Student: The target is dihydrofolate reductase from Succinivibrionaceae: MAQLELIVCMDRNRVIGFKGHMPWYFKTDLQRFKAVTYCHPILMGRRTFESVGKALPGRRNIVVSSKKIDAPDIEVVHSLDEAVALVDDRETLIVIGGQRLYESVLPRAVELNLKKLHVTRILNQAFEGDTYFPHFSALPFKRVACEQHHDLENDFDYTFETWALI

The starting minibinder is: DWAAILYGLLMQALDLIPEEDYDELMRIYNRVVKGEPMTEEDEEIYERNRKEAVRNTDNPDGLPQSAR

This is the structural model for those sequences.
């Protein structure tokens, strides 16, 4: 079975999106996002793909959708289980959002071999949002790394955290 | 919506266009997210960089080492 990992950037209230985009611009987090996901298969929901606009380069793009998507360089699946079955056992599939996909994956973390969460938290600002990262404190994850940083351009206090499946 | 379109380009173009051009797109995005309208100049900047990013996506040997 392939390993799963998940990556997310959220504010202090767990906002991850607003009207099809992130409510912030955060170049350092986009650089980290690319570093974590590059050369791995990535899994996203239809709305997340619509936000990105087209396949991200250097990564196998898999989109979960009940609807047909007419776009080059993506693979469309109809369920999370179909996506997991599509990926080689030696690969790491990285879940990149959005809210519905996170809600589907997280409760099944042990079953699906979701080994690692890459979490960016913006600590000192709250944004208007319409999509959220679900609460996961009751799930079997332990924070194994936390790097505290400050972003001068945005005046963000933020962390890069790694959470591991217990 | 231009905020969503610009965000998509910022995701696509990271390490595919010169850093100064990338930062210019980010500044446009920041204004648009706050409710400012796109100008004709902003649209020209967007289109120029979109085309550059597409050209560099089609040349995998040109991806920088730091793009991993």
């Amino acid at each position: 079975m392939a390993q799963l990992e998940l990556i997310v950037c959220m504010d202090r209230n767990r906002v991850i999106g607003f009207k099809g985009h992130m409510p912030w611009y955060f170049k350092t987090d986009l650089q980290r996002f690319k570093a974590v996901t590059y050369c791995h298969p990535i899994l996203m929901g239809r709305r997340t793909f619509e936000s990105v606009g087209k396949a991200l380069p250097g990564r196998r793009n898999i989109v979960v959708s009940s609807k047909k998507i007419d776009a080059p360089d993506i693979e469309v699946v109809h369920s999370l289980d179909e996506a997991v079955a599509l990926v080689d056992d030696r690969e790491t599939l990285i879940v990149i959002g959005g809210q519905r996909l996170y809600e589907s994956v997280l409760p099944r973390a042990v079953e699906l071999n979701l080994k690692k969460l890459h979490v960016t938290r913006i600590l000192n600002q709250a944004f208007e949002g319409d999509t959220y990262f679900p609460h996961f404190s009751a799930l079997p994850f332990k924070r194994v790394a936390c790097e505290q940083h400050h972003d001068l351009e945005n005046d963000f206090d933020y962390t890069f955290e790694t959470w591991a499946l217990i | 919506d231009w905020a969503a379109i610009l965000y998509g380009l910022l995701m696509q173009a990271l390490d595919l266009i010169p850093e100064e051009d990338y930062d210019e797109l980010m500044r446009i995005y920041n204004r648009v997210v706050k409710g400012e309208p796109m100008t004709e100049e902003d649209e020209e900047i967007y289109e120029r960089n979109r085309k550059e990013a597409v050209r560099n996506t089609d040349n995998p040997d040109g991806l920088p080492q730091s793009a991993r």

Tutor: All structures and outcomes here are in silico predictions, with binding judged by a model's interface score rather than measured.

Student: What does Q12M+L14I do in the first trial?

Tutor: It leaves predicted affinity about the same. The model cannot place the binder reliably with or without these mutations, so there are no contacts to interpret. The starting design remains the parent sequence.

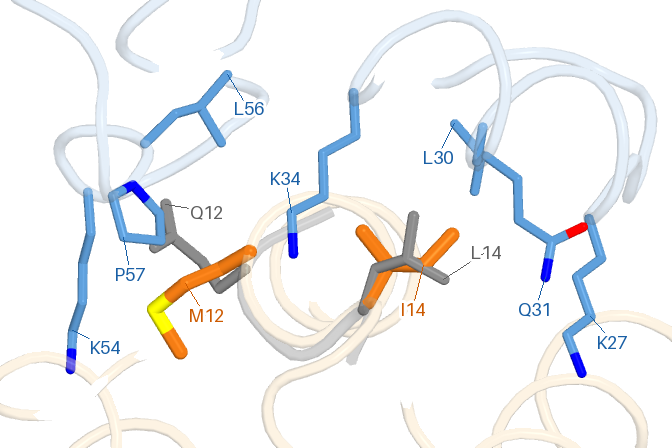
Q12M+L14I near target Q31, K34, K54 and L56, with old side chains gray, new ones orange and target residues blue. The close-ups each come from a single predicted structure, whose polar contacts are dashed; the discussion ignores those that don't recur across predictions.

Student: What about Y7F+N30Q?

Tutor: This pair is expected to enhance affinity and becomes the parent sequence. A well-defined complex appears, with F7 in the binder's first helix against target H21 and M22, and Q30 in its second helix against target Y25. Losing the tyrosine hydroxyl may suit a greasy neighbor like methionine, but either mutation could be responsible.

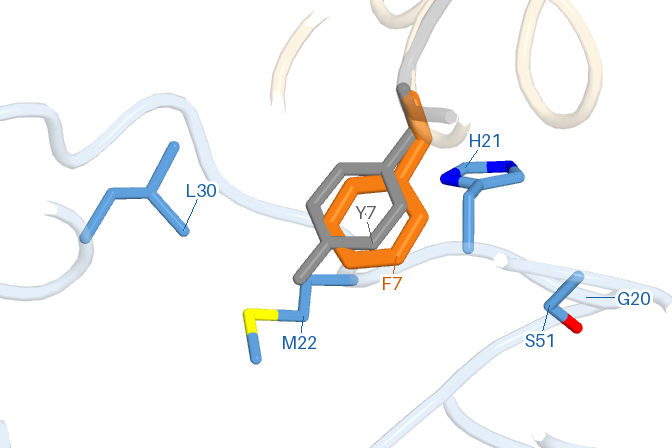
Y7F beside target G20, H21, M22, L30 and S51.

Student: And M11P+Q12S?

Tutor: It is far inferior by the score, and we drop it. In the parent sequence, M11 rests on target F33 and L56, while Q12 hydrogen-bonds to the backbone of target V52. The variant has no reliable placement. Proline probably disrupts the first helix, and serine may be too short to replace glutamine.

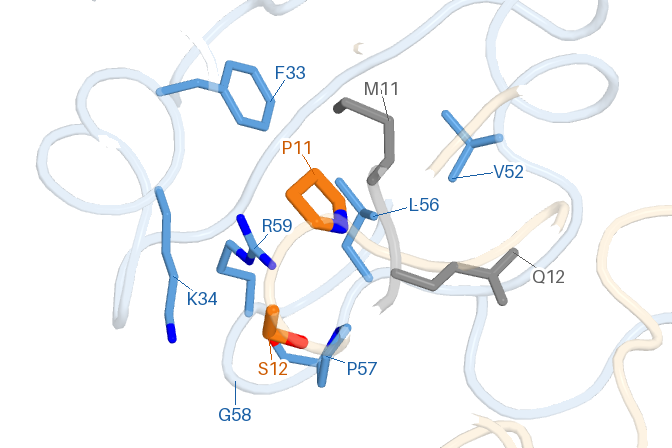
M11P+Q12S overlaid on the parent's pose, near target F33, V52 and L56.

Student: How does G8S+D15P+L16I+M26L fare?

Tutor: It is computed to be strongly unfavorable and is discarded. The binding mode becomes uncertain. Proline removes the charge that binder D15 pairs with target K34, and it could distort the loop that holds L16 against target P57. With four mutations, the blame cannot be assigned.

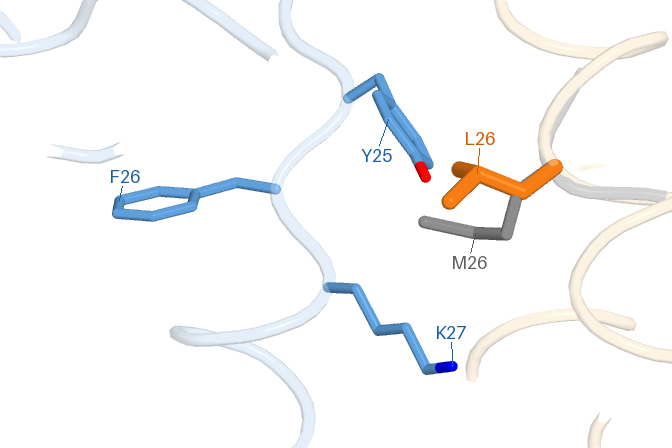
M26L overlaid on the parent's pose, beside target Y25, F26 and K27.

Student: What happens with Q12E+Y22Q?

Tutor: We expect reduced affinity, so the parent sequence stays. E12 gains a salt bridge to target K54 but loses the backbone hydrogen bond, and Q22 only grazes target K27, where tyrosine packed. The binder also shifts, pulling its F7 and Y29 off target H21 and bringing its D23 near the similarly charged target E153. One new salt bridge apparently cannot repay all that.

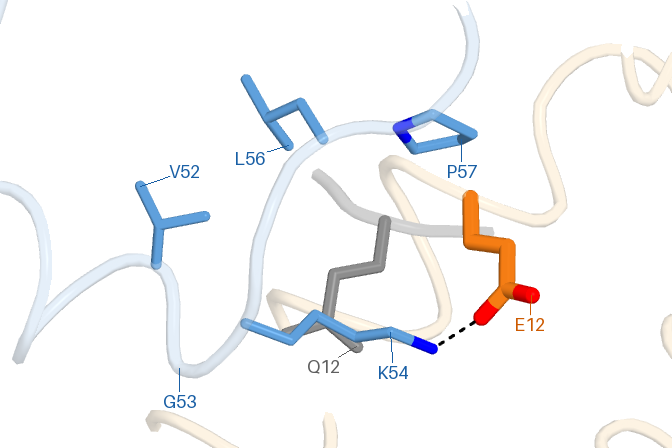
Q12E near target V52, K54 and P57.

Student: What about A4V alone?

Tutor: That is superior by the score and is carried forward. In the first helix, alanine only skims the target loop around G20, whereas valine settles against G20 itself. Glycine has no side chain, so the two extra methyl groups plausibly fill spare room over its backbone.

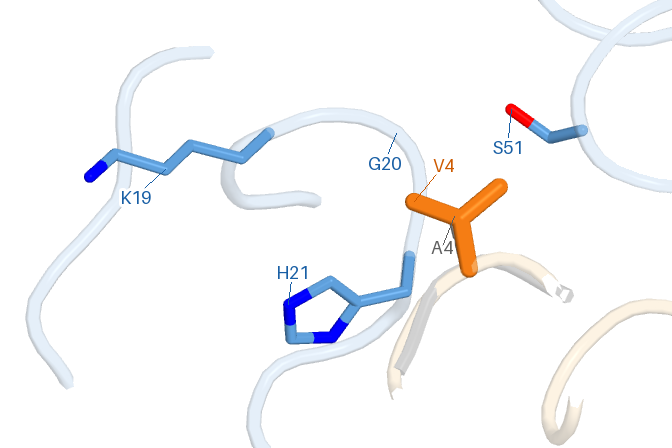
A4V beside target K19, G20, H21 and S51.

Student: And A3Y+D15I+M26Y+A67D?

Tutor: A large reduction in affinity is expected, and none of these is kept. The model finds no convincing arrangement. Tyrosines may crowd the places where binder A3 meets target H21 and binder M26 meets target Y25, F26 and K27. D15I also removes the charge facing target K34.

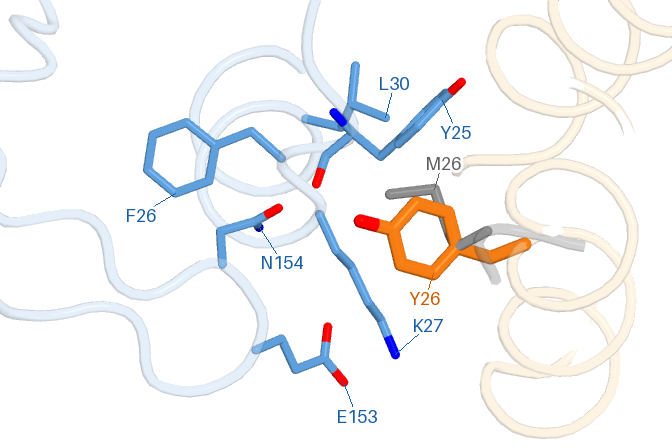
M26Y near target Y25, F26 and K27.

Student: What does Q12R+V54E do?

Tutor: The pair is computed to be favorable, giving a new parent sequence. Q12 had been hydrogen-bonding to the backbone of target K54 and A55; R12 bonds to that of V52 and lies along V52 and K54. In the binder's third helix, E54 turns a marginal contact with target K54 into a salt bridge. Binder V4, L16 and T57 gain packing too, though D23 loses some. Arginine's reach and glutamate's charge may both help.

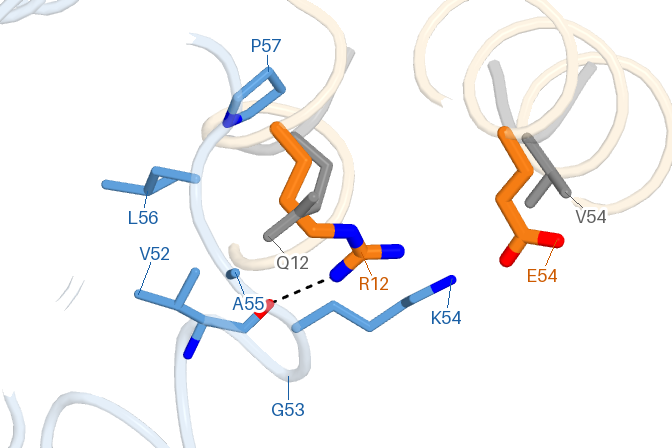
Q12R+V54E near target V52, K54, A55 and P57.

Student: How about E19Q+M26L+V33I+T57N?

Tutor: Affinity is expected to be enhanced, and all four enter the parent sequence. At the second helix, the longer I33 adds target W24 to its contact with H21. L26 still meets target Y25 and K27, and N57 still meets target P57. Q19 actually gives up a salt bridge to target K27, so that pairing seems dispensable. The extra hydrophobic contact is a plausible, unisolated cause. M26L also appeared in a rejected set, which shows how little a group says about one member.

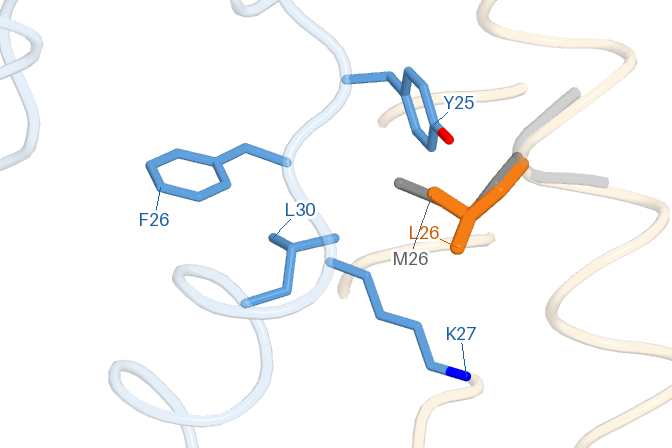
M26L beside target Y25, F26, K27 and L30.

Student: What comes of F7Y+I33M?

Tutor: By the score it is far inferior, so we leave it. Y7 keeps target H21 and M22 but loses S51, while M33 adds target P23. Those modest differences hardly explain the drop. The hydroxyl may fit poorly, or flexible methionine may pack less firmly than isoleucine.

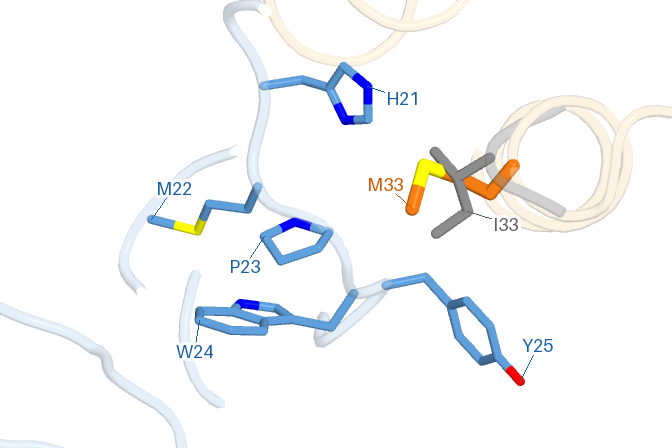
I33M near target H21, P23 and W24.

Student: And I5R+D15V+L26I+Q30N?

Tutor: This set is computed to be unfavorable and is not adopted. V15 still touches target K34 but cannot form a salt bridge, the clearest loss. I26 and N30 keep their predecessors' partners, and binder position 5 has no consistent target contact either way, although any of them could contribute.

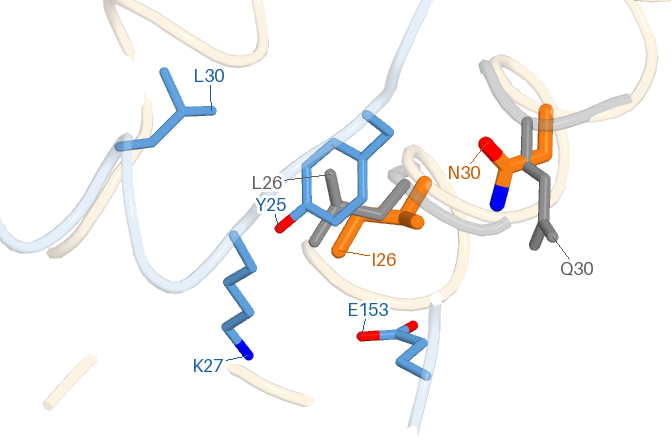
L26I+Q30N near target Y25 and K27.

Student: What about D23E?

Tutor: It is expected to reduce affinity, so aspartate stays. Both acids form a salt bridge from the second helix to target K27, and binder L14 even gains contact with target L30. The contacts do not explain the result; perhaps the longer side chain costs more to hold in place.

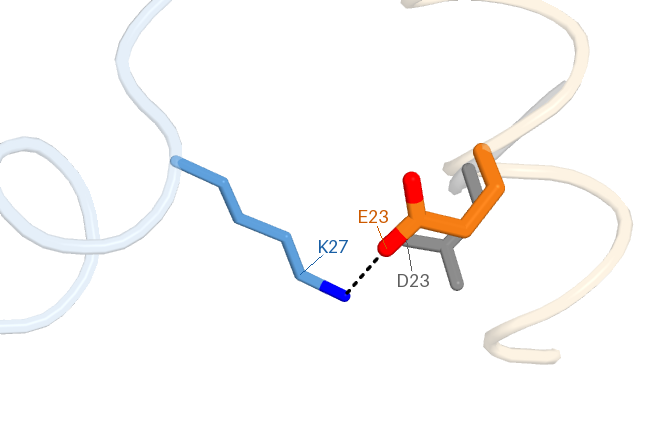
D23E beside target K27.

Student: How does D1Y+F7Y compare?

Tutor: It is strongly unfavorable in the computation, and the parent sequence stands. Y1 has no persistent target contact, where aspartate brushed target K19 and H21. Y7 again loses target S51. Two large drops sharing F7Y suggest the hydroxyl is unwelcome, although that mutation never appears alone.

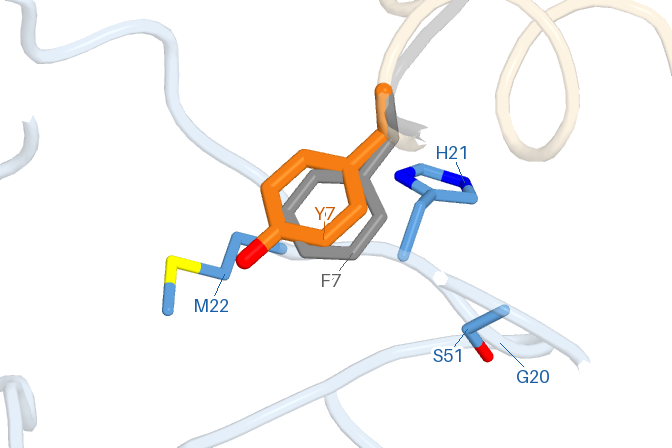
F7Y near target G20, H21, M22 and S51.

Student: What does Q30L+I33N do?

Tutor: We expect it to reduce affinity sharply, and it is set aside. No dependable complex remains. Polar asparagine is probably a poor replacement for isoleucine against target H21 and W24, though changing the glutamine that rests on target Y25 may matter too.

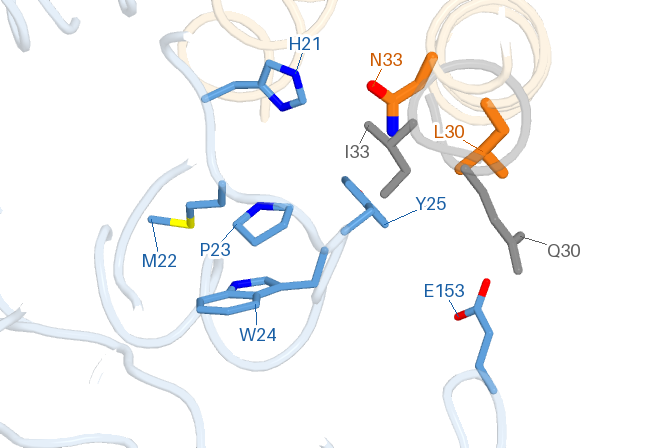
Q30L+I33N near target H21, W24 and Y25.

Student: And F7R+M11A+Y29H+I33L?

Tutor: The variant is far inferior by the score and is rejected. Its position on the target is uncertain. It puts a charge beside target M22, trims the side chain reaching target F33 and L56, and reshapes the one against target W24. It also replaces binder Y29, which hydrogen-bonds to target H21 and the M22 backbone while packing against Y25. Any of these could be costly.

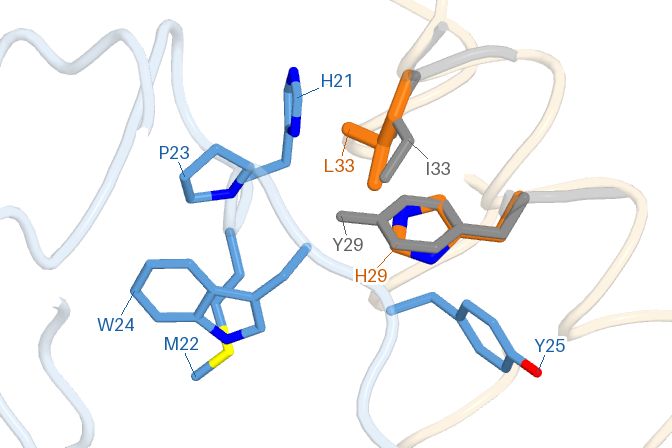
Y29H+I33L overlaid on the parent's pose, near target H21, M22, W24 and Y25.

Student: What about F7D+L14H?

Tutor: That is computed to be highly unfavorable, so neither is kept. The model again cannot settle on a pose. Aspartate replaces an aromatic ring with a small charged group, and histidine replaces the leucine lying against target Q31 and K34. Both probably sacrifice nonpolar packing.

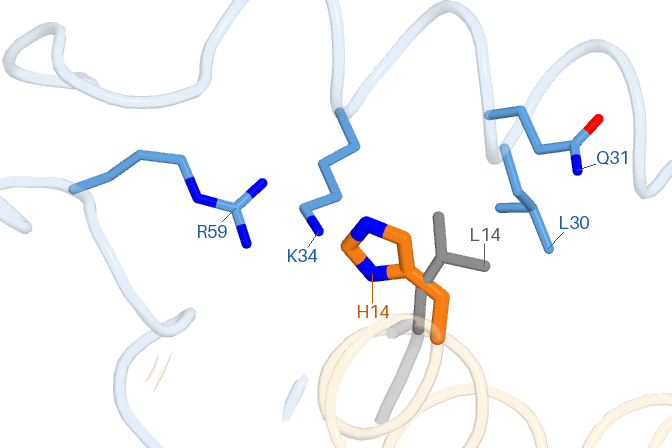
L14H overlaid on the parent's pose, near target L30, Q31 and K34.

Student: And M11Y?

Tutor: On its own it is expected to reduce affinity greatly, and methionine stays. Tyrosine keeps target F33 and picks up M22 and L30, but loses L56. Touching more residues need not mean fitting better: this hydrophobic recess seems to suit a flexible, nonpolar chain over a rigid ring with a hydroxyl.

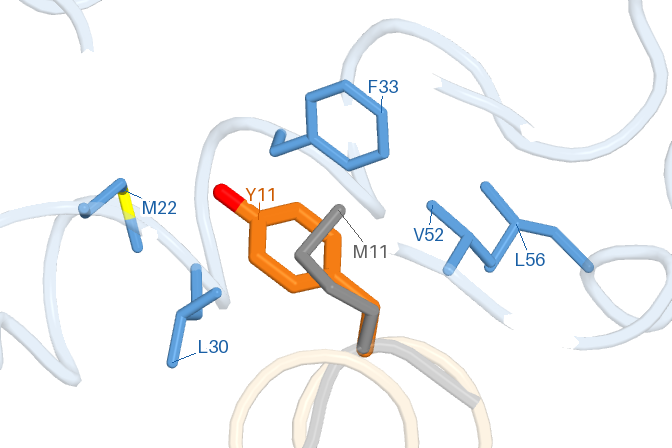
M11Y among target M22, L30, F33, V52 and L56.

Student: Which design is best overall?

Tutor: It carries Y7F+N30Q, A4V, Q12R+V54E and E19Q+M26L+V33I+T57N. It is far superior to the start by the score, with a confidently predicted interface. Its sequence is: DWAVILFGLLMRALDLIPQEDYDELLRIYQRVIKGEPMTEEDEEIYERNRKEAERNNDNPDGLPQSAR

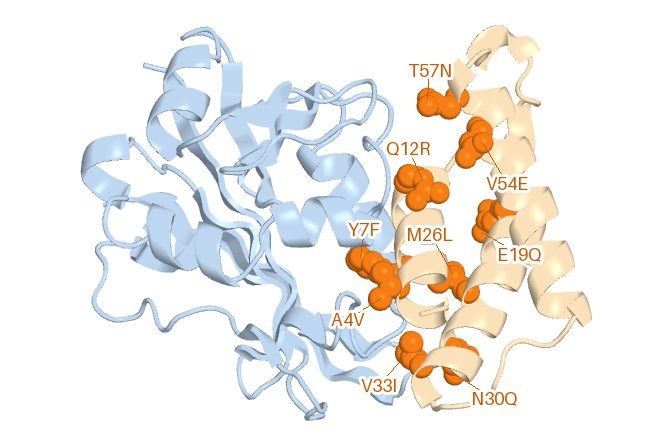
The final complex, with the target pale blue, the binder pale orange and side chains differing from the start as orange spheres.

Student: What does this target want from a binder?

Tutor: The predictions favor nonpolar side chains of the right shape on the first helix: V4 against target G20, F7 against H21, M22 and S51, and M11 against F33 and L56. On the second helix, they favor I33 against target H21 and W24, with L26, Y29 and Q30 around target Y25 and Y29 supplying hydrogen bonds.

They also favor acids facing the target's lysines, with binder D15 at K34, D23 at K27 and E54 at K54, plus the long R12 reaching the backbone of target V52.

The clearest things to avoid are tyrosine at binder position 11 and glutamate at 23. Evidence from combined mutations also argues against a hydroxyl or charge at 7, a polar residue at 33, losing the acid at 15, and proline in the first helix or the loop after it.